Side-chain swaps in a nanobody against a DUF503 protein

The target is a DUF503 domain-containing protein from the FCB group: MVVLVGEIQLHLPESSSLKDKRQVIKSLKERIGSRFNVSVAEVDFNELWQRSTVGIAVVSSAMDHAEEVMSKVVDFVERDGRAQVLDVIVEDR

The starting nanobody, numbered sequentially rather than by an antibody scheme, is: QLQLVESGGGLVQAGGSMRLSCAASRNIVWAIMGWHRQAPGKQRELVAKIQLASIDYADSVKGRFTISRDNTKNTVYLQMNSLKVEDTAVYYCAAFDLLRKEDYWGQGTQVTVSS

Co-folded model of the target and the binder:
């Protein structure tokens, strides 16, 4: 069993309020959760209008599979376009 | 396993342009992807590398070569402009997975620049 955790560091350049940011992050979390078999939460910068860190956990029987799922989640966030991916920090647990 | 397959090499006149492609068997978004080259009788040297938004070039190719990555095609490109005879080498695609601390190499593609 492998557990891969990832922190996706985001910038929301068009957000002008905490409400604007929270709507985008809520939408991203819901869409990630519905498309991928992962756990997802906002884990940092909860009070900033234009920043967020989204945490992802993937449980799998194989590290190759966990890496592929995590990569697809990041690609999905990038293609959504409402948030810019600044960095991705990954760690196995 | 990650498999890397290079294409696009060949013969080109000095001053010309060529684009190399490296197809990867899967996407590892955080992997350092790059191009290395080895001229006859020389050690393999880094040419360019890309990781997320970070790009780095060897001094000898700055301004002439451009690395890019298309995650939808699992492909990394090296656009080579203003080619010189000293650019003649076998060009290898490489990937380094920071999580596994493993590198992966393609078989290489020959680039020959004639005067």
């Amino acid at each position: 069993m492998v557990v891969l955790v990832g922190e996706i560091q985001l910038h929301l350049p068009e957000s002008s309020s905490l409400k604007d940011k929270r709507q985008v992050i809520k939408s991203l979390k819901e869409r990630i959760g519905s498309r991928f078999n992962v756990s997802v939460a906002e884990v940092d910068f909860n009070e900033l209008w234009q920043r967020s860190t989204v945490g992802i956990a993937v449980v799998s029987s194989a590290m190759d599979h966990a890496e592929e799922v995590m990569s697809k989640v990041v690609d999905f966030v990038e293609r959504d376009g409402r948030a810019q991916v600044l960095d991705v920090i990954v760690e196995d647990r | 396993q990650l498999q890397l397959v290079e294409s696009g090499g060949g013969l080109v006149q000095a001053g010309g342009s060529m684009r190399l492609s490296c197809a990867a068997s899967r996407n590892i978004v955080w992997a350092i992807m790059g191009w290395h080259r080895q001229a006859p009788g020389k050690q393999r040297e880094l040419v360019a590398k890309i990781q997320l938004a970070s790009i780095d070039y060897a001094d000898s190719v700055k301004g002439r070569f451009t690395i890019s990555r298309d995650n939808t095609k699992n492909t990394v490109y090296l656009q080579m402009n203003s080619l010189k005879v000293e650019d003649t080498a076998v060009y290898y695609c490489a990937a380094f997975d920071l999580l596994r601390k493993e590198d992966y190499w393609g078989q290489g593609t020959q680039v020959t620049v004639s005067s």

All structures and binding outcomes described here are computed predictions, not measurements.

The first design is V29A/W30L/R100Y. In CDR1, V29 touches target S71 and V74, and W30 lies against target E67, M70 and V90; in CDR3, R100 forms salt bridges with target D64 and E67. With these swaps in place, the binder is predicted to bind worse, and the start remains the running best. No reliable pose emerges, so no single swap can be blamed.

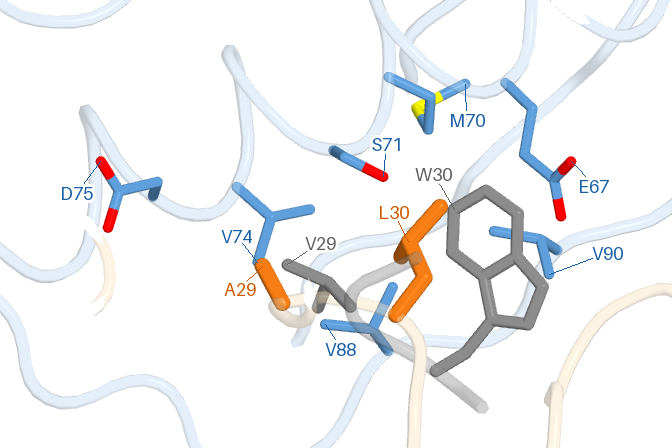
W30L and V29A, old side chains gray and new ones orange, with target residues including E67, M70, S71 and V74 in blue. Throughout, dashed lines are the polar contacts of just the one model drawn; some don't hold up in repeat predictions, and the text doesn't count them.

W30R/L52A/L99Y changes the same tryptophan, along with L52 in CDR2, which touches target D87 and V88, and L99 in CDR3, which touches target L4, E67, V90 and E91. The predicted binding outlook is negative, and the start is kept. The complex cannot be modelled with confidence, perhaps because three hydrophobic contacts change at once.

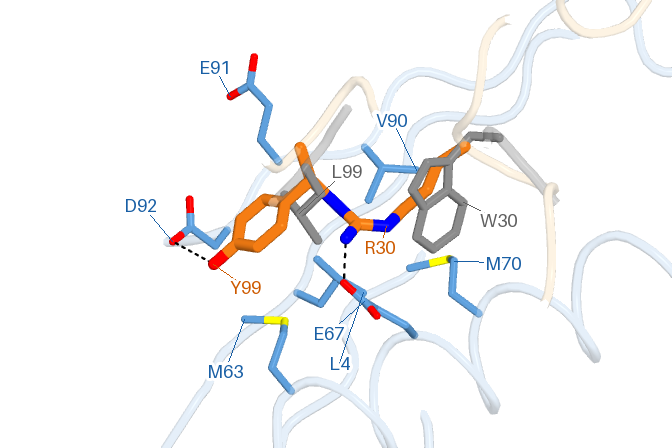
L99Y and W30R near target L4, E67, M70 and V90.

V29S/L99Y/R100K alters the valine beside target S71, the leucine against target V90 and the arginine paired with target D64 and E67. The computed result is a setback, again leaving the start in place. Lysine preserves the charge, but without a dependable pose the contacts offer no explanation.

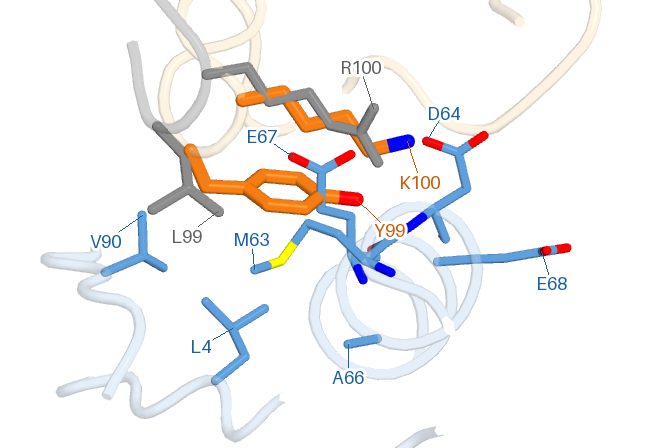
L99Y and R100K, laid onto the earlier pose, near target D64, E67 and V90.

V29A alone shortens the side chain resting on S71 and V74 of the target helix. Once it is introduced, the binder is expected to bind more tightly, and this design becomes the running best. Alanine keeps both contacts and the backbone hydrogen bond to S71, while binder W30 gains target V88. A smaller residue may let the loop settle more comfortably against the helix.

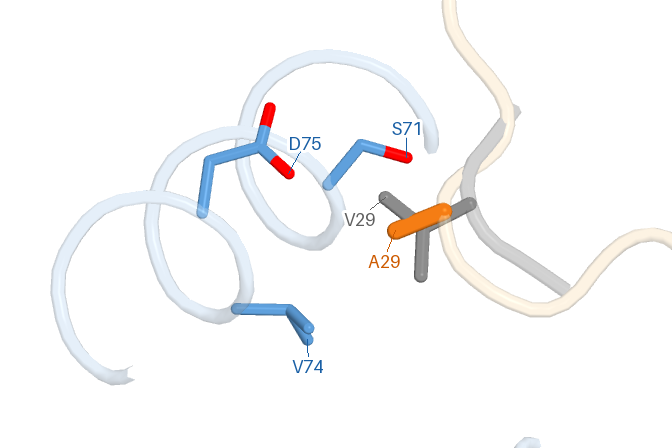
V29A beside target S71, V74 and D75.

L52Y replaces a leucine that now touches V85, D87 and V88 on a target strand. With tyrosine in place, modelled binding is worse, and the swap is dropped. The pose is uncertain; the ring or its hydroxyl may be hard to accommodate in this version of the interface.

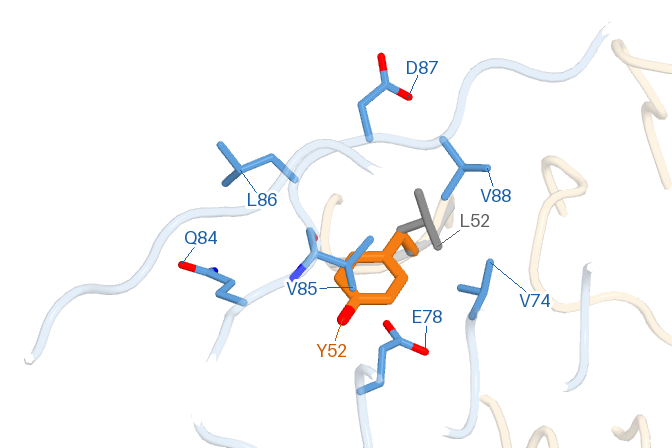
L52Y, laid onto the earlier pose, near target V85, D87 and V88.

W30L/L52F/R100Y changes that leucine again, together with the tryptophan on target E67, M70, V88 and V90 and the arginine paired with target D64 and E67. The predicted outlook is positive, and all three swaps join V29A in the running best. L30 rests on target M70 and S71, F52 spans target V85 to V88, and Y100 only grazes the helix. Binder Q51 gains a hydrogen bond to target D87, and binder A53 a backbone bond to target V85, while CDR1 loses its backbone bonds to target S71 and its salt bridge to D64. This design differs from the first only by L52F, so phenylalanine helps in this setting, probably by seating CDR2 along the strand.

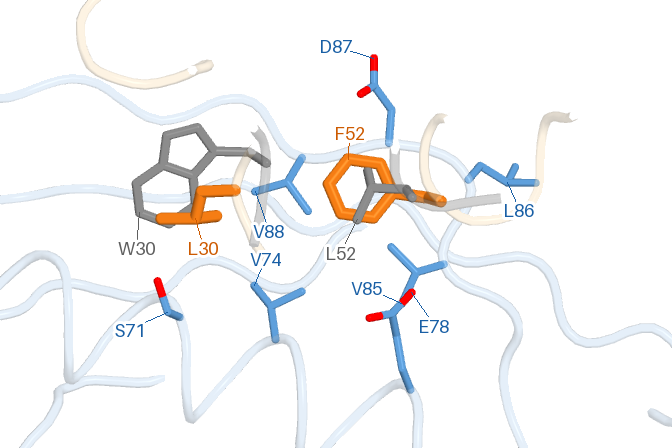
L52F and W30L with target S71, V74 and V85 to V88.

L30W restores tryptophan where leucine touches target M70 and S71. The prediction is a large setback, so L30 stays. No trustworthy pose remains, which suggests that the arrangement adopted with F52 leaves too little room for tryptophan, although earlier designs accommodate it.

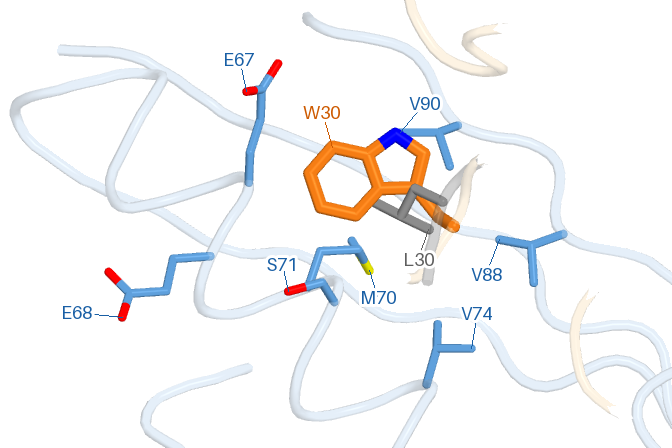
L30W among target E67, M70, S71 and V74.

Y100R returns arginine to a position where tyrosine only brushes target M63, D64 and E67. Once this swap is made, the binder is predicted to bind more tightly, giving a new running best. R100 forms a salt bridge with target E67, and binder L99 gains contact with target E91. A positive charge apparently suits this acidic stretch better than a loosely placed ring.

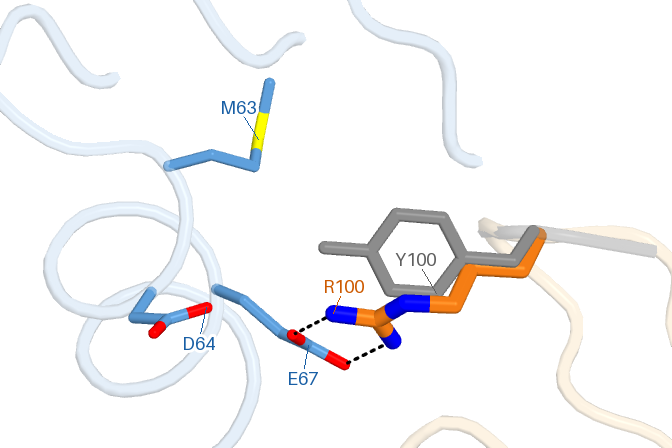
Y100R near target M63, D64 and E67.

L99V shortens the leucine lying against target L4, E67, V90 and E91. With valine there, computed binding is worse, and leucine is retained. Of those partners V99 keeps only E67, though binder L30 and K101 gain contacts elsewhere. Valine probably lacks the reach to bridge the target's helix and strands.

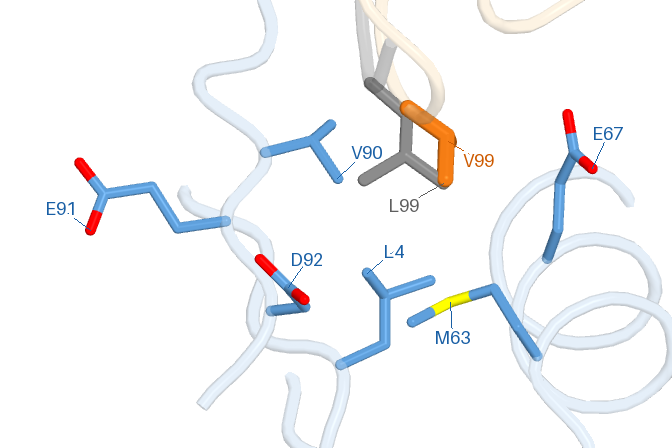
L99V with target L4, E67, V90 and E91.

F52W enlarges the ring that touches target V74 and V85 to V88. The modelled outlook is negative, so F52 remains. Tryptophan reaches target E78 but leaves L86, and the salt bridge between binder framework residue R69 and target E78 disappears. The larger ring may crowd that pairing.

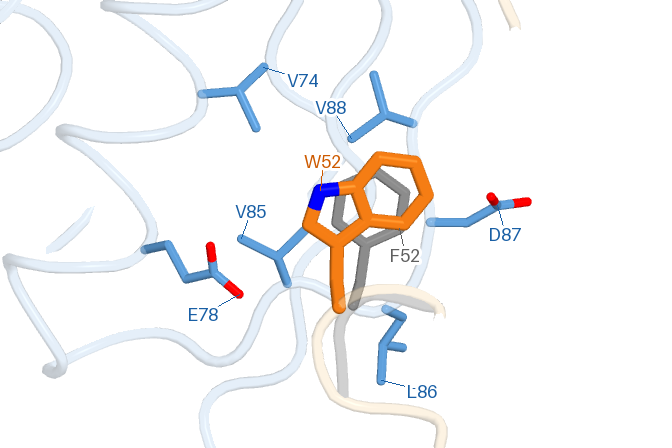
F52W with target V74, E78 and V85 to V88.

N27S replaces a CDR1 asparagine that rests on target S71. The computed result is an improvement, and serine enters the running best. S27 makes only marginal contact with S71, while binder K101 gains a hydrogen bond to the backbone of target V90. The local contacts do not explain the gain, which may reflect a small shift in how the loops sit.

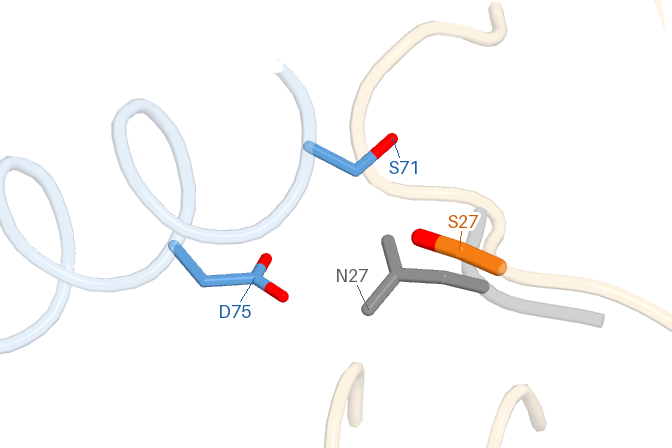
N27S beside target S71 and D75.

A29H puts a polar ring in place of the methyl group against target S71. Once histidine is introduced, the binder is expected to bind far more loosely, and alanine is kept. H29 touches target V74 and hydrogen-bonds to D75 and E78, but binder N71 and R69 lose their respective links to those two acids. The new bonds appear to displace more useful ones made by the framework.

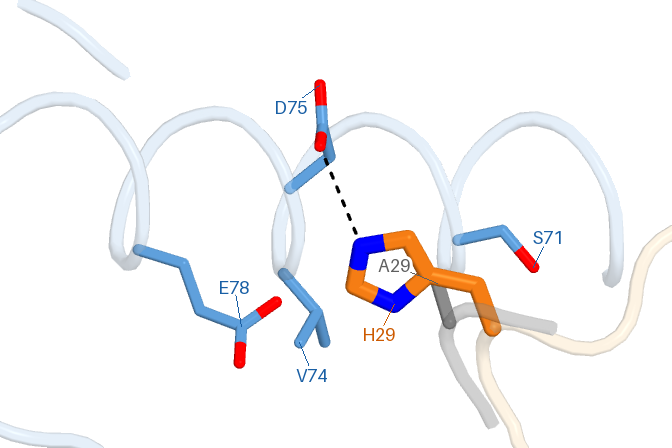
A29H with target S71, V74, D75 and E78.

L98S changes a CDR3 leucine that only skims target V88 and V90. With serine in place, predicted binding is far worse, and the running best stands. S98 has no lasting contact, and the hydrogen bonds from binder Q51 to target D87 and from binder K101 to target V90 are lost. Leucine may therefore support the shape of the binding loops.

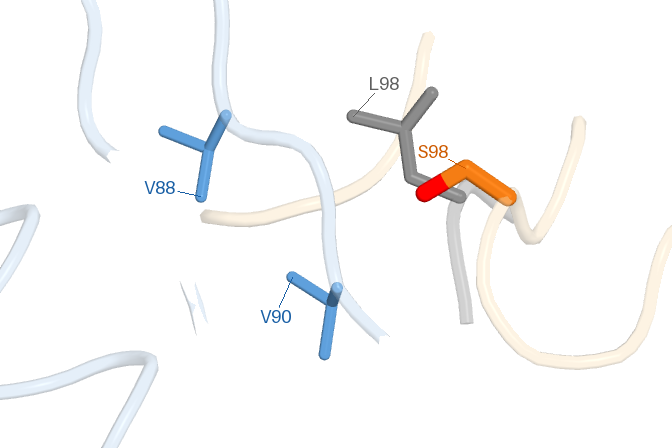
L98S near target V88 and V90.

A53F adds a ring to the residue whose backbone bonds to that of target V85. The predicted outlook is negative, and alanine stays. F53 keeps the bond and adds contact with target Q84, so the contacts leave the decline unexplained.

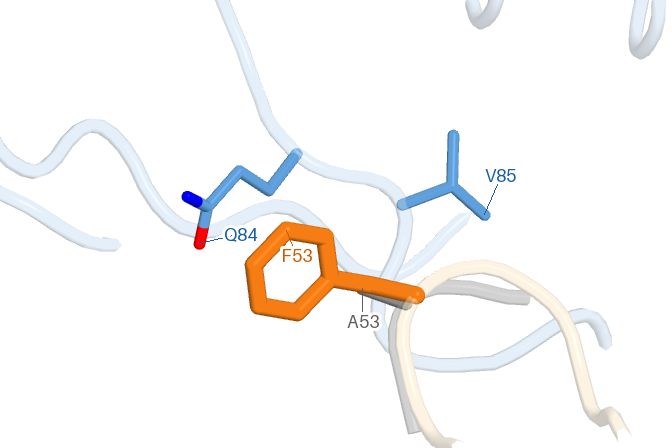
A53F beside target Q84 and V85.

Q51F replaces the glutamine that hydrogen-bonds to target D87. The modelled result is a setback, and the swap is not carried forward. F51 lies against target D87 and V88, while binder F52 loses D87 and binder K101 loses its bond to target V90. A nonpolar ring is probably a poor substitute for a hydrogen-bond donor beside a carboxylate.

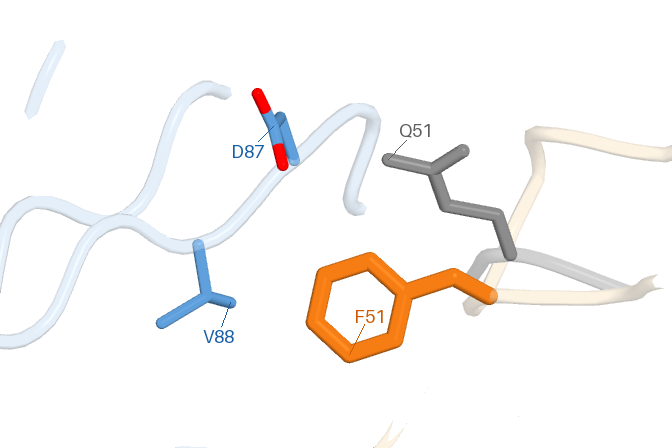
Q51F beside target D87 and V88.

L98V places a shorter, still hydrophobic residue where leucine lightly meets target V88 and V90. Once it is made, the binder is predicted to bind far more loosely, so L98 is retained. Like serine, valine makes no steady contact and costs the binder its Q51 and K101 hydrogen bonds. Leucine's length and shape thus seem to matter beyond its hydrophobicity.

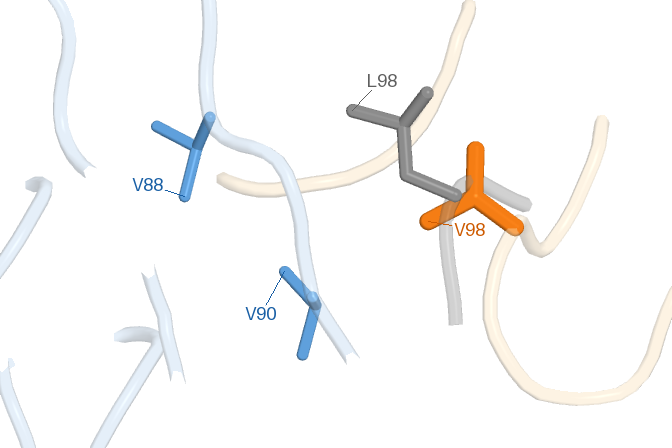
L98V near target V88 and V90.

F52P removes the aromatic ring lying along target V85 to V88. With proline in place, computed binding is far worse, and phenylalanine stays. P52 touches only V85 and V88, and binder Q51 loses its bond to target D87. Proline covers less of the strand, and its constrained backbone may also distort CDR2.

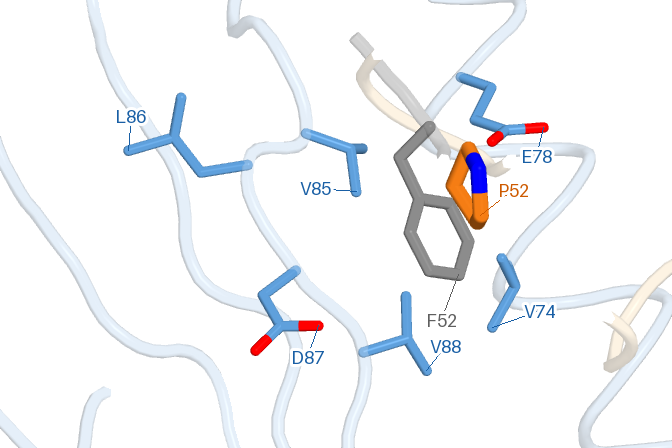
F52P with target V74, E78 and V85 to V88.

A29Q/L98F/L99I changes the alanine on target S71, the leucine near target V88 and V90, and the leucine against target L4, E67, V90 and E91. The predicted outlook is strongly negative, and none of the swaps is kept. No convincing pose is found. Each position is sensitive when changed alone, but their shares in this loss cannot be separated.

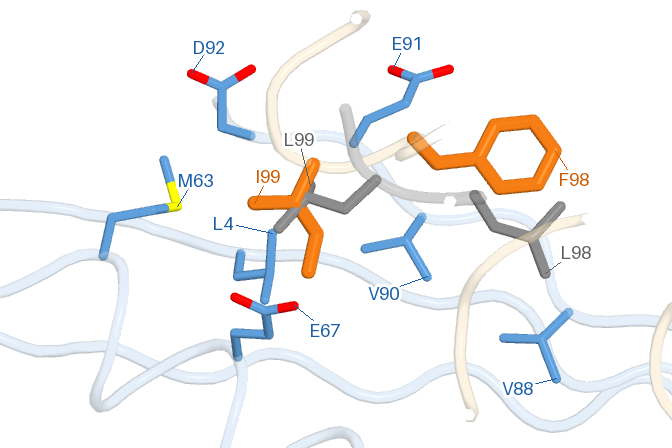
L99I and L98F with target L4, E67, V88, V90 and E91.

The best design overall carries N27S/V29A/W30L/L52F. It has a confidently modelled interface and is predicted to bind far better than the start: QLQLVESGGGLVQAGGSMRLSCAASRSIALAIMGWHRQAPGKQRELVAKIQFASIDYADSVKGRFTISRDNTKNTVYLQMNSLKVEDTAVYYCAAFDLLRKEDYWGQGTQVTVSS

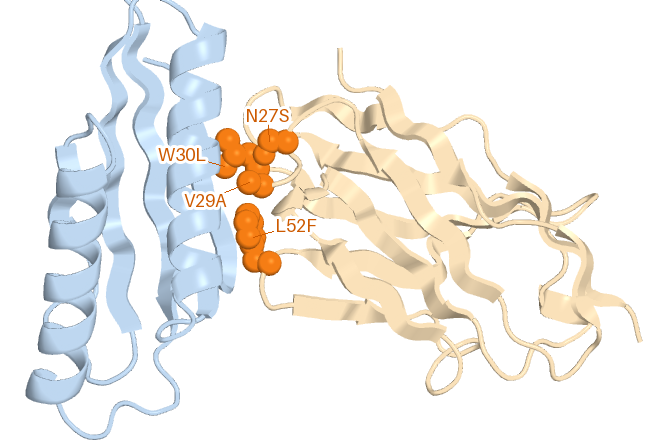
The whole final complex, target pale blue and binder pale orange, with side chains that differ from the start as orange spheres.

The predictions favor a binder that covers both the target helix around E67 to E78 and the neighbouring strand residues V85 to E91. On the strand, they favor phenylalanine at binder position 52, flanked by a hydrogen-bonding glutamine at 51 and an alanine at 53 that pairs through its backbone. Against the helix, they favor modest side chains in CDR1: serine at 27, alanine at 29 and, alongside F52, leucine at 30. In CDR3 they favor leucine at both 98 and 99, the first apparently as a support and the second to reach across helix and strands. The acidic helix is best met by positive or polar groups, with binder R26 and R100 at target E67, and binder R69 and N71 around target D75 and E78.

The predictions disfavor added bulk at binder positions 29, 30 and 53, a nonpolar ring at 51, tryptophan or proline at 52, shorter side chains at 98 and 99, and tyrosine in place of the charge at 100. Tyrosine at 52 also fares poorly, though it is tested only alongside W30. On this surface, a new contact is an unreliable sign of better predicted binding, particularly when it displaces an existing hydrogen bond or salt bridge.